Interviewer: The surface this antibody Fv covers is a patch of helices and loops on a TfoX C-terminal domain-containing protein from Alphaproteobacteria.

The target sequence is: MTDAPPQPDSNSLHALPGLGPKTIGWLAEIGVTNADALRALGAVEAYRRLRMTSPQRVSRNALWALHAALLGIPWTSLDAATKASLLAELDPVPQQTLRNQR

The starting design is: VH: QVQLVQSGAEVKKPGASVKVSCKASGYTFTYYFLHWVRQAPGQGLEWMGRIIPFFGTTKYAPRLQDRVTMTRDTSTSTVYMELSSLRSEDTAVYYCARENLSEGGSLAYWGQGTTVTVSS VL: DVVMTQSPLSLPVTLGQPASISCKSSQSLLNSDGENLLNWFQQRPGQSPRRLIYEVSNRDSGVPDRFSGSGSGTDFTLKISRVEAEDVGVYYCMQNLQDTWTFGQGTRLEIK

What does that patch offer?

Designer: It mixes the charged R48, R51, R60 and D91 with the nonpolar M52, P55, L87 and L90. Binder residues always carry VH or VL, unlabelled ones are the target's, and numbering runs sequentially along each chain. All structures and binding changes here are computed predictions, not observations.

Interviewer: Each trial is compared with the parent sequence, the best design so far. With VH F55L + VH L101E, does the binder become less sticky?

Designer: No, it is predicted to be about equally sticky, so the parent sequence stays. In CDR-H2, leucine at VH 55 keeps M52 but loses T53. In CDR-H3, glutamate at VH 101 still lies against R51 and L90, adds a salt bridge to R51, and moves its backbone hydrogen bond from D91 to R60. Gains and losses may cancel.

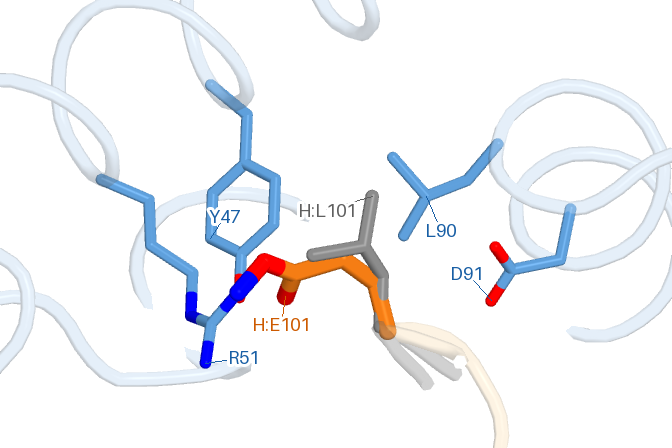
VH L101E near R51, L90 and D91, with the old side chain gray, the new one orange and target residues blue. Each close-up shows one of several predicted models, with close polar atoms joined by dashes; the text counts only contacts that most of the models share.

Interviewer: Would VH R50E + VH L101F + VH G104A hold the target more firmly?

Designer: No, far less firmly in the prediction, and the edits are dropped. In the parent sequence, VH R50 grazes P55, VH G104 grazes R60, and VH L101 rests on R51 and L90. The variant cannot be placed reliably. Crowding in CDR-H3 is possible, but no single edit can be blamed.

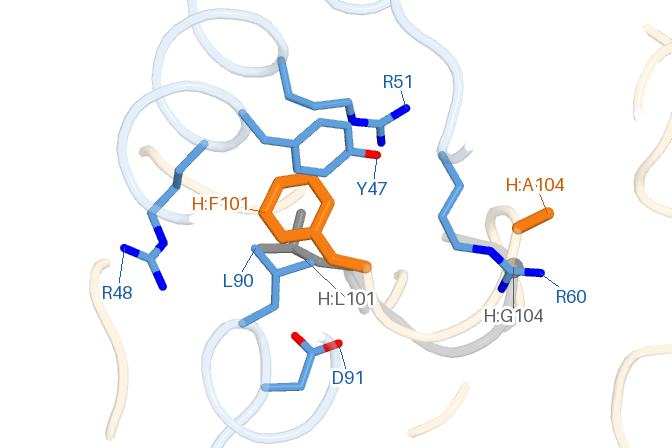
VH L101F + VH G104A near R51, R60, L90 and D91.

Interviewer: What does VH F55S do to complex formation?

Designer: Complex formation is predicted to be strongly disfavoured. The phenylalanine covers M52 and T53, whereas the serine variant has no dependable binding position. Since leucine is tolerated in the earlier pair, this spot probably needs nonpolar bulk.

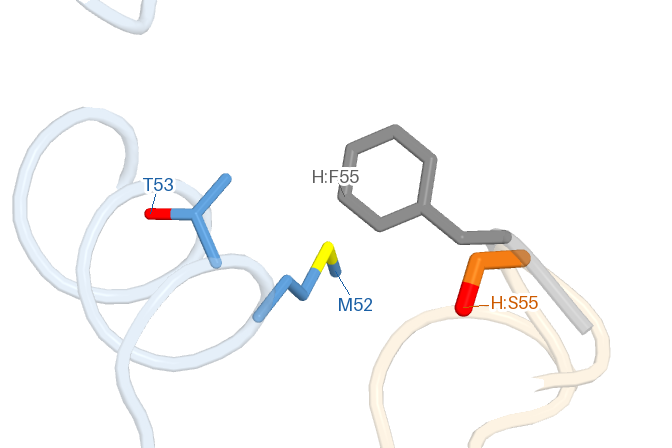
VH F55S beside M52 and T53.

Interviewer: Is VH R50A bad news for binding?

Designer: No, the predicted news is neutral, and the parent sequence stands. A faint touch on P55 disappears, as does the packing of VH F33 on R51 and VH S102 on L87. This CDR-H2 arginine seems to contribute little.

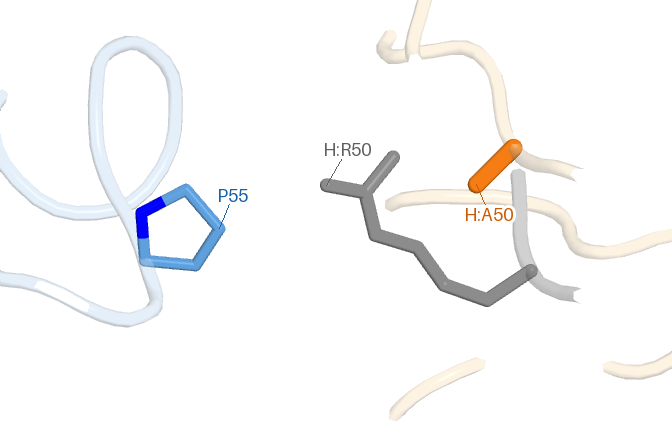
VH R50A beside P55.

Interviewer: Does VH F33W + VH E99Y make the binder less sticky?

Designer: Yes, it is predicted to be far less sticky. VH F33, in CDR-H1, nestles against R51, M52 and P55, while VH E99, in CDR-H3, forms a salt bridge with R51. No trustworthy complex emerges after the edits. Extra bulk and lost charge around R51 are both plausible causes.

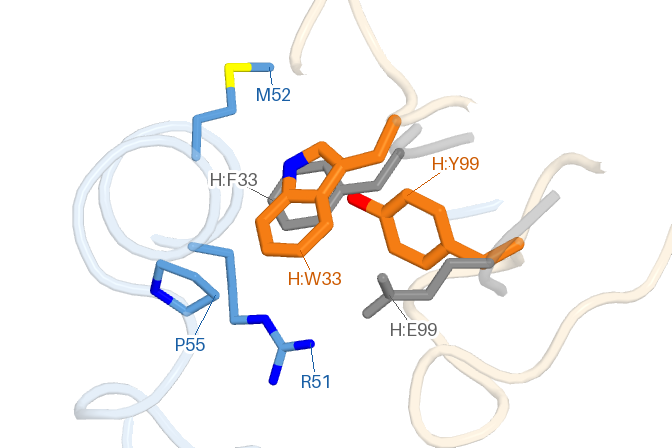
VH F33W + VH E99Y near R51, M52 and P55.

Interviewer: Would the hold be firmer with VH S102G?

Designer: No, it is modelled as about equally firm, so serine stays. Glycine gives up packing on L87 and D91 and the side-chain hydrogen bond to D91, and VH L101 comes off R51. The backbone hydrogen bonds to R60 and D91 survive, suggesting that the main chain does much of the work here.

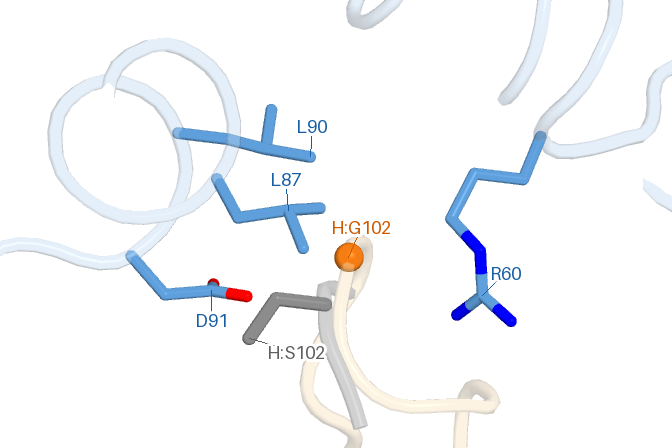
VH S102G near R60, L87 and D91.

Interviewer: How does complex formation respond to VH L101D?

Designer: It is predicted to be strongly disfavoured. Leucine packs against R51 and L90 and bonds to D91 through its backbone, but the aspartate variant finds no convincing placement. Charge alone is a poor explanation, given the tolerated pair containing glutamate. Perhaps the shorter aspartate cannot pack as well and leaves its charge too near D91.

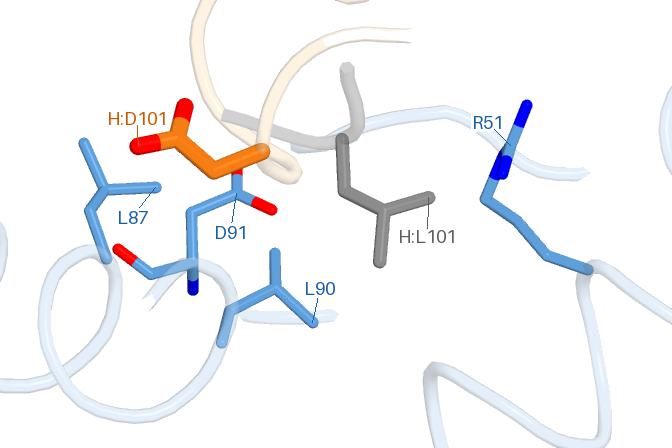
VH L101D laid onto the earlier design's pose, near R51, L90 and D91.

Interviewer: Is VH G105N bad news?

Designer: No, good news: predicted binding rises, and this becomes the parent sequence. The CDR-H3 glycine has no lasting target contact, while asparagine leans against R51. That added packing probably explains the gain.

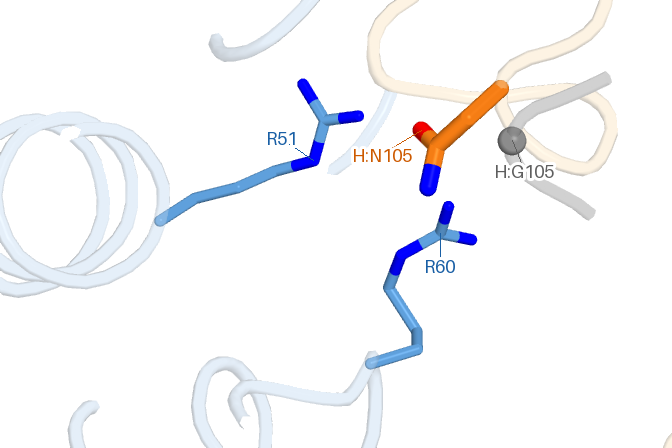
VH G105N near R51 and R60.

Interviewer: With VH F54E + VH N105S + VL D99S, is the binder less sticky?

Designer: No, it is predicted to be stickier, and all three edits carry forward. Glutamate at VH 54 keeps the ring's contact with M52 and may suit the arginine-rich surroundings. In CDR-L3, serine at VL 99 keeps packing on Q56 and adds a backbone hydrogen bond to it. Meanwhile, VH 105 loses R51 and VH N100 loses D91. The credit cannot be divided.

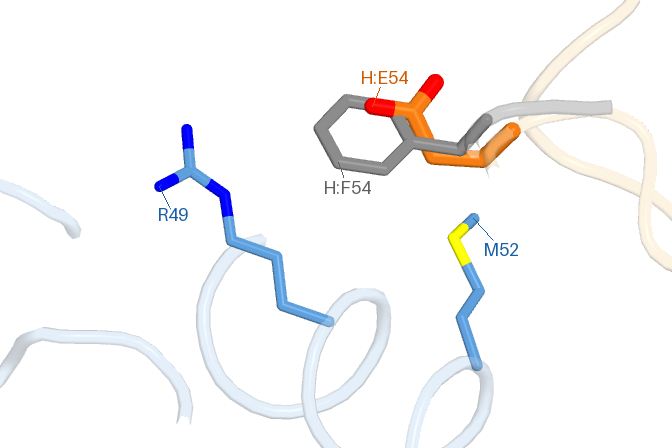
VH F54E beside R49 and M52.

Interviewer: Would VH L101H give a firmer hold?

Designer: No, the computed hold is far weaker. Histidine keeps only L90, losing packing on R51 and D91 and the backbone hydrogen bonds to R60 and D91. VL E35 and VL E55 gain salt bridges to R60 without making up the difference. The polar ring apparently fits this space poorly.

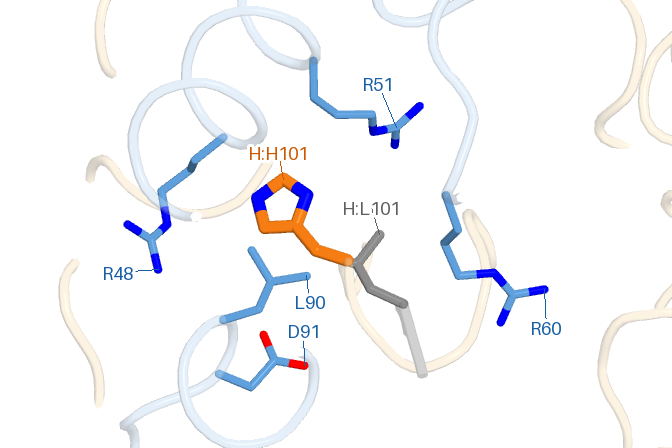
VH L101H near R51, R60, L90 and D91.

Interviewer: What is the forecast for complex formation with VH E99D + VL D33F + VL S99I?

Designer: It is predicted to be strongly disfavoured. Aspartate at VH 99 retains the R51 salt bridge. In CDR-L1, VL 33 trades its hydrogen bond and packing with N61 for packing on S59, while isoleucine at VL 99 loses the backbone bond and only brushes Q56. The lost light-chain hydrogen bonds are plausible causes, though nothing is isolated.

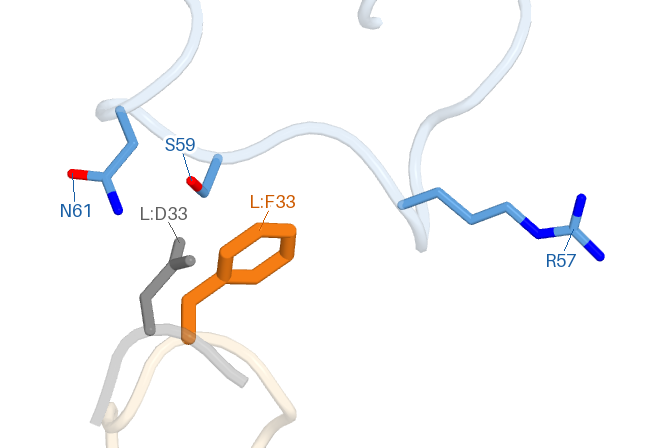
VL D33F near S59 and N61, with the old binder laid onto the new pose.

Interviewer: Frankly, is VH F33Y bad news?

Designer: Yes, predicted binding suffers. Tyrosine keeps R51 and P55 and adds a hydrogen bond to the backbone of R51, but loses M52. That nonpolar contact seems worth more than the new bond.

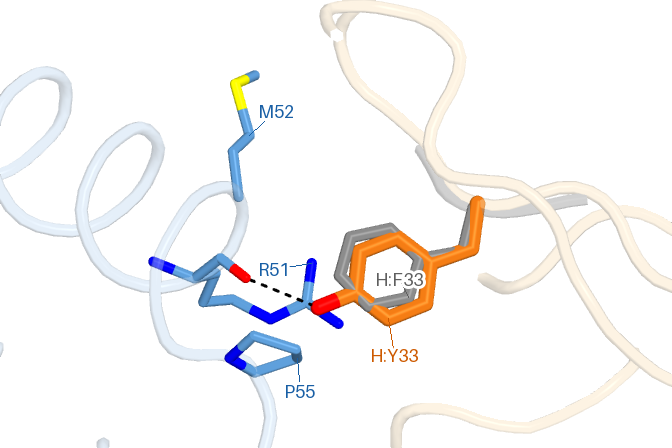
VH F33Y near R51, M52 and P55.

Interviewer: Does stickiness fall with VH I52P + VH F55M + VH L101P?

Designer: No, predicted stickiness is about the same, and the parent sequence stays. VH 52 now scarcely reaches M52, and VH 55 moves from M52 and T53 to R49. Proline at VH 101 keeps R51 and L90 but loses D91 and both backbone bonds. VH E54 also leaves M52, and VH R98 loses its salt bridge to D91. New contacts may compensate: VH Y31 meets P92, VH P53 covers M52, and VH S105 hydrogen-bonds to R51.

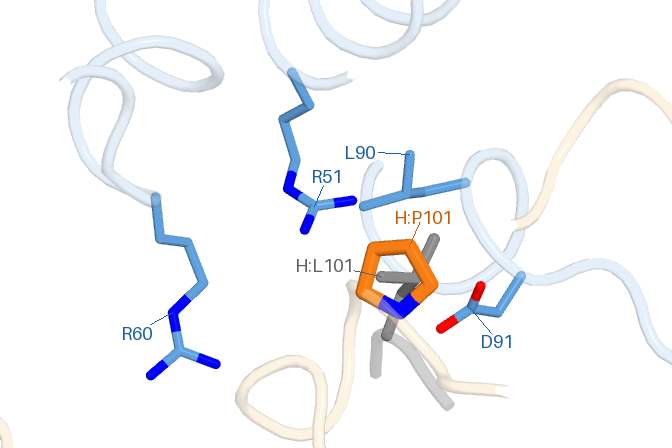
VH L101P near R51, R60, L90 and D91.

Interviewer: Would VH G26F + VH F33E grip more firmly?

Designer: No, the expected grip is far looser. Both CDR-H1 positions end up without steady contact: VH 26 loses a glancing touch on P94, and VH 33 loses R51, M52 and P55. VL S99 also stops packing on Q56. Removing the VH F33 ring is the likelier cause, though the edits come together.

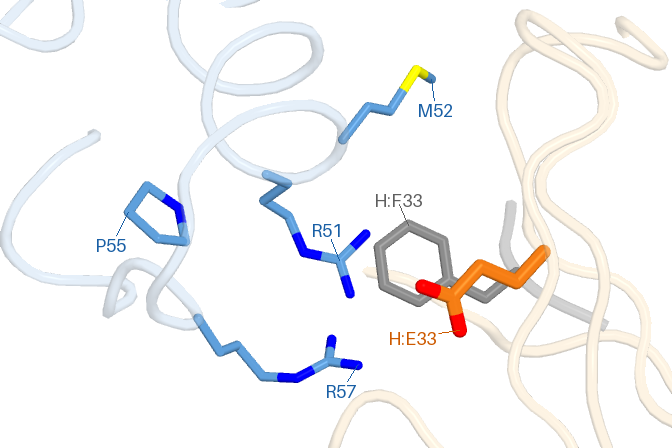
VH F33E near R51, M52 and P55.

Interviewer: What does VH E103Y mean for complex formation?

Designer: It is predicted to be strongly disfavoured. This CDR-H3 glutamate hardly reaches D91, whereas tyrosine lies against D91 and V93, and VH S102 gains a hydrogen bond to the backbone of L87. These contacts do not explain the loss.

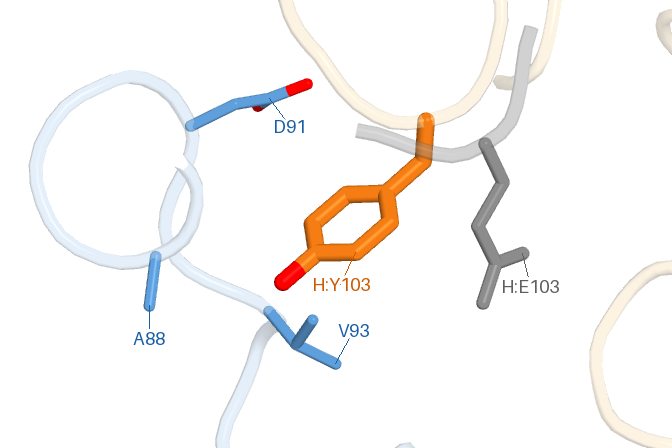
VH E103Y near A88, D91 and V93.

Interviewer: Is VH E103Q + VL S99D bad news for binding?

Designer: No, good news: predicted binding improves, and both edits enter the parent sequence. Glutamine only skims R60 and D91, while the restored VL D99 keeps packing on Q56 without the backbone bond. Removing a negative charge near D91 may help, but tyrosine removes it too, so size or shape would also have to matter. Neither edit is isolated.

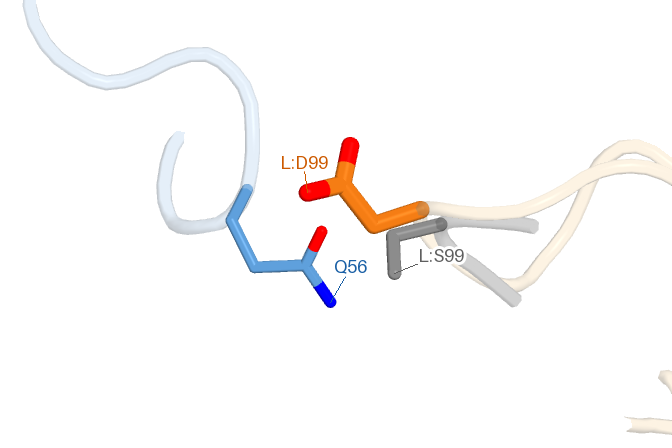
VL S99D beside Q56.

Interviewer: With VH R98N + VL D33T, is the binder less sticky?

Designer: Yes, far less sticky by prediction. VH 98, in CDR-H3, loses its salt bridge to D91. Threonine at VL 33 rests against R60 and N61 but lacks aspartate's hydrogen bonds to S59, N61 and the backbone of R60 and N61. The binder also shifts on the target, perhaps because both polar anchors are gone.

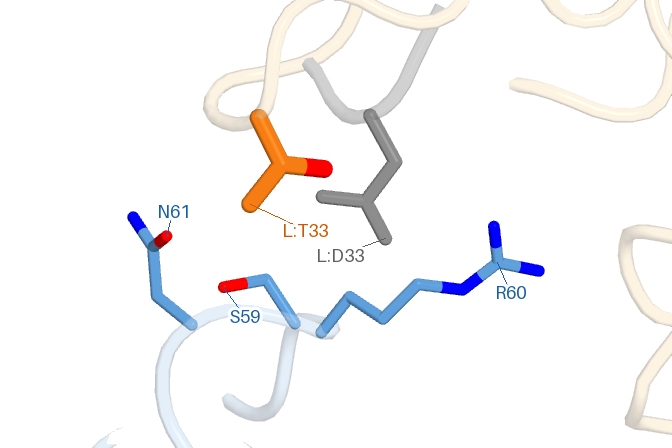
VL D33T near S59, R60 and N61.

Interviewer: Which design comes out best overall?

Designer: The one carrying VH F54E + VH E103Q + VH G105S relative to the start, with VL back at its original sequence. It is predicted to bind far better than the starting design, and its interface is modelled with confidence.

Its sequence is: VH: QVQLVQSGAEVKKPGASVKVSCKASGYTFTYYFLHWVRQAPGQGLEWMGRIIPEFGTTKYAPRLQDRVTMTRDTSTSTVYMELSSLRSEDTAVYYCARENLSQGSSLAYWGQGTTVTVSS VL: DVVMTQSPLSLPVTLGQPASISCKSSQSLLNSDGENLLNWFQQRPGQSPRRLIYEVSNRDSGVPDRFSGSGSGTDFTLKISRVEAEDVGVYYCMQNLQDTWTFGQGTRLEIK

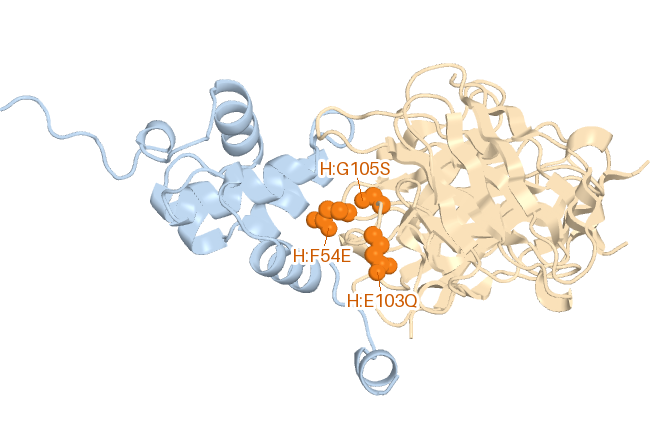
The whole final complex, target pale blue and binder pale orange, with side chains that differ from the start as orange spheres.

Interviewer: So what does this target want from a binder?

Designer: The predictions favour nonpolar cover around M52, with phenylalanine at VH 33 and a sizeable hydrophobic side chain at VH 55. VH 101 should fit against both R51 and L90. Leucine does, as do glutamate and proline in combination with other edits.

Around that core they favour complementary polar partners: VH E99 for R51, VH R98 and VH Y32 for D91, VL E55 for R60, and VL D33 for the stretch from S59 to N61. Glutamate at VH 54, glutamine at VH 103 and serine at VH 105 belong to the best design, though their separate contributions are unknown.

They argue against serine at VH 55, aspartate or histidine at VH 101, and tyrosine at VH 33 or VH 103. On the weaker evidence of combined edits, they also discourage replacing VL D33 or putting tryptophan or glutamate at VH 33.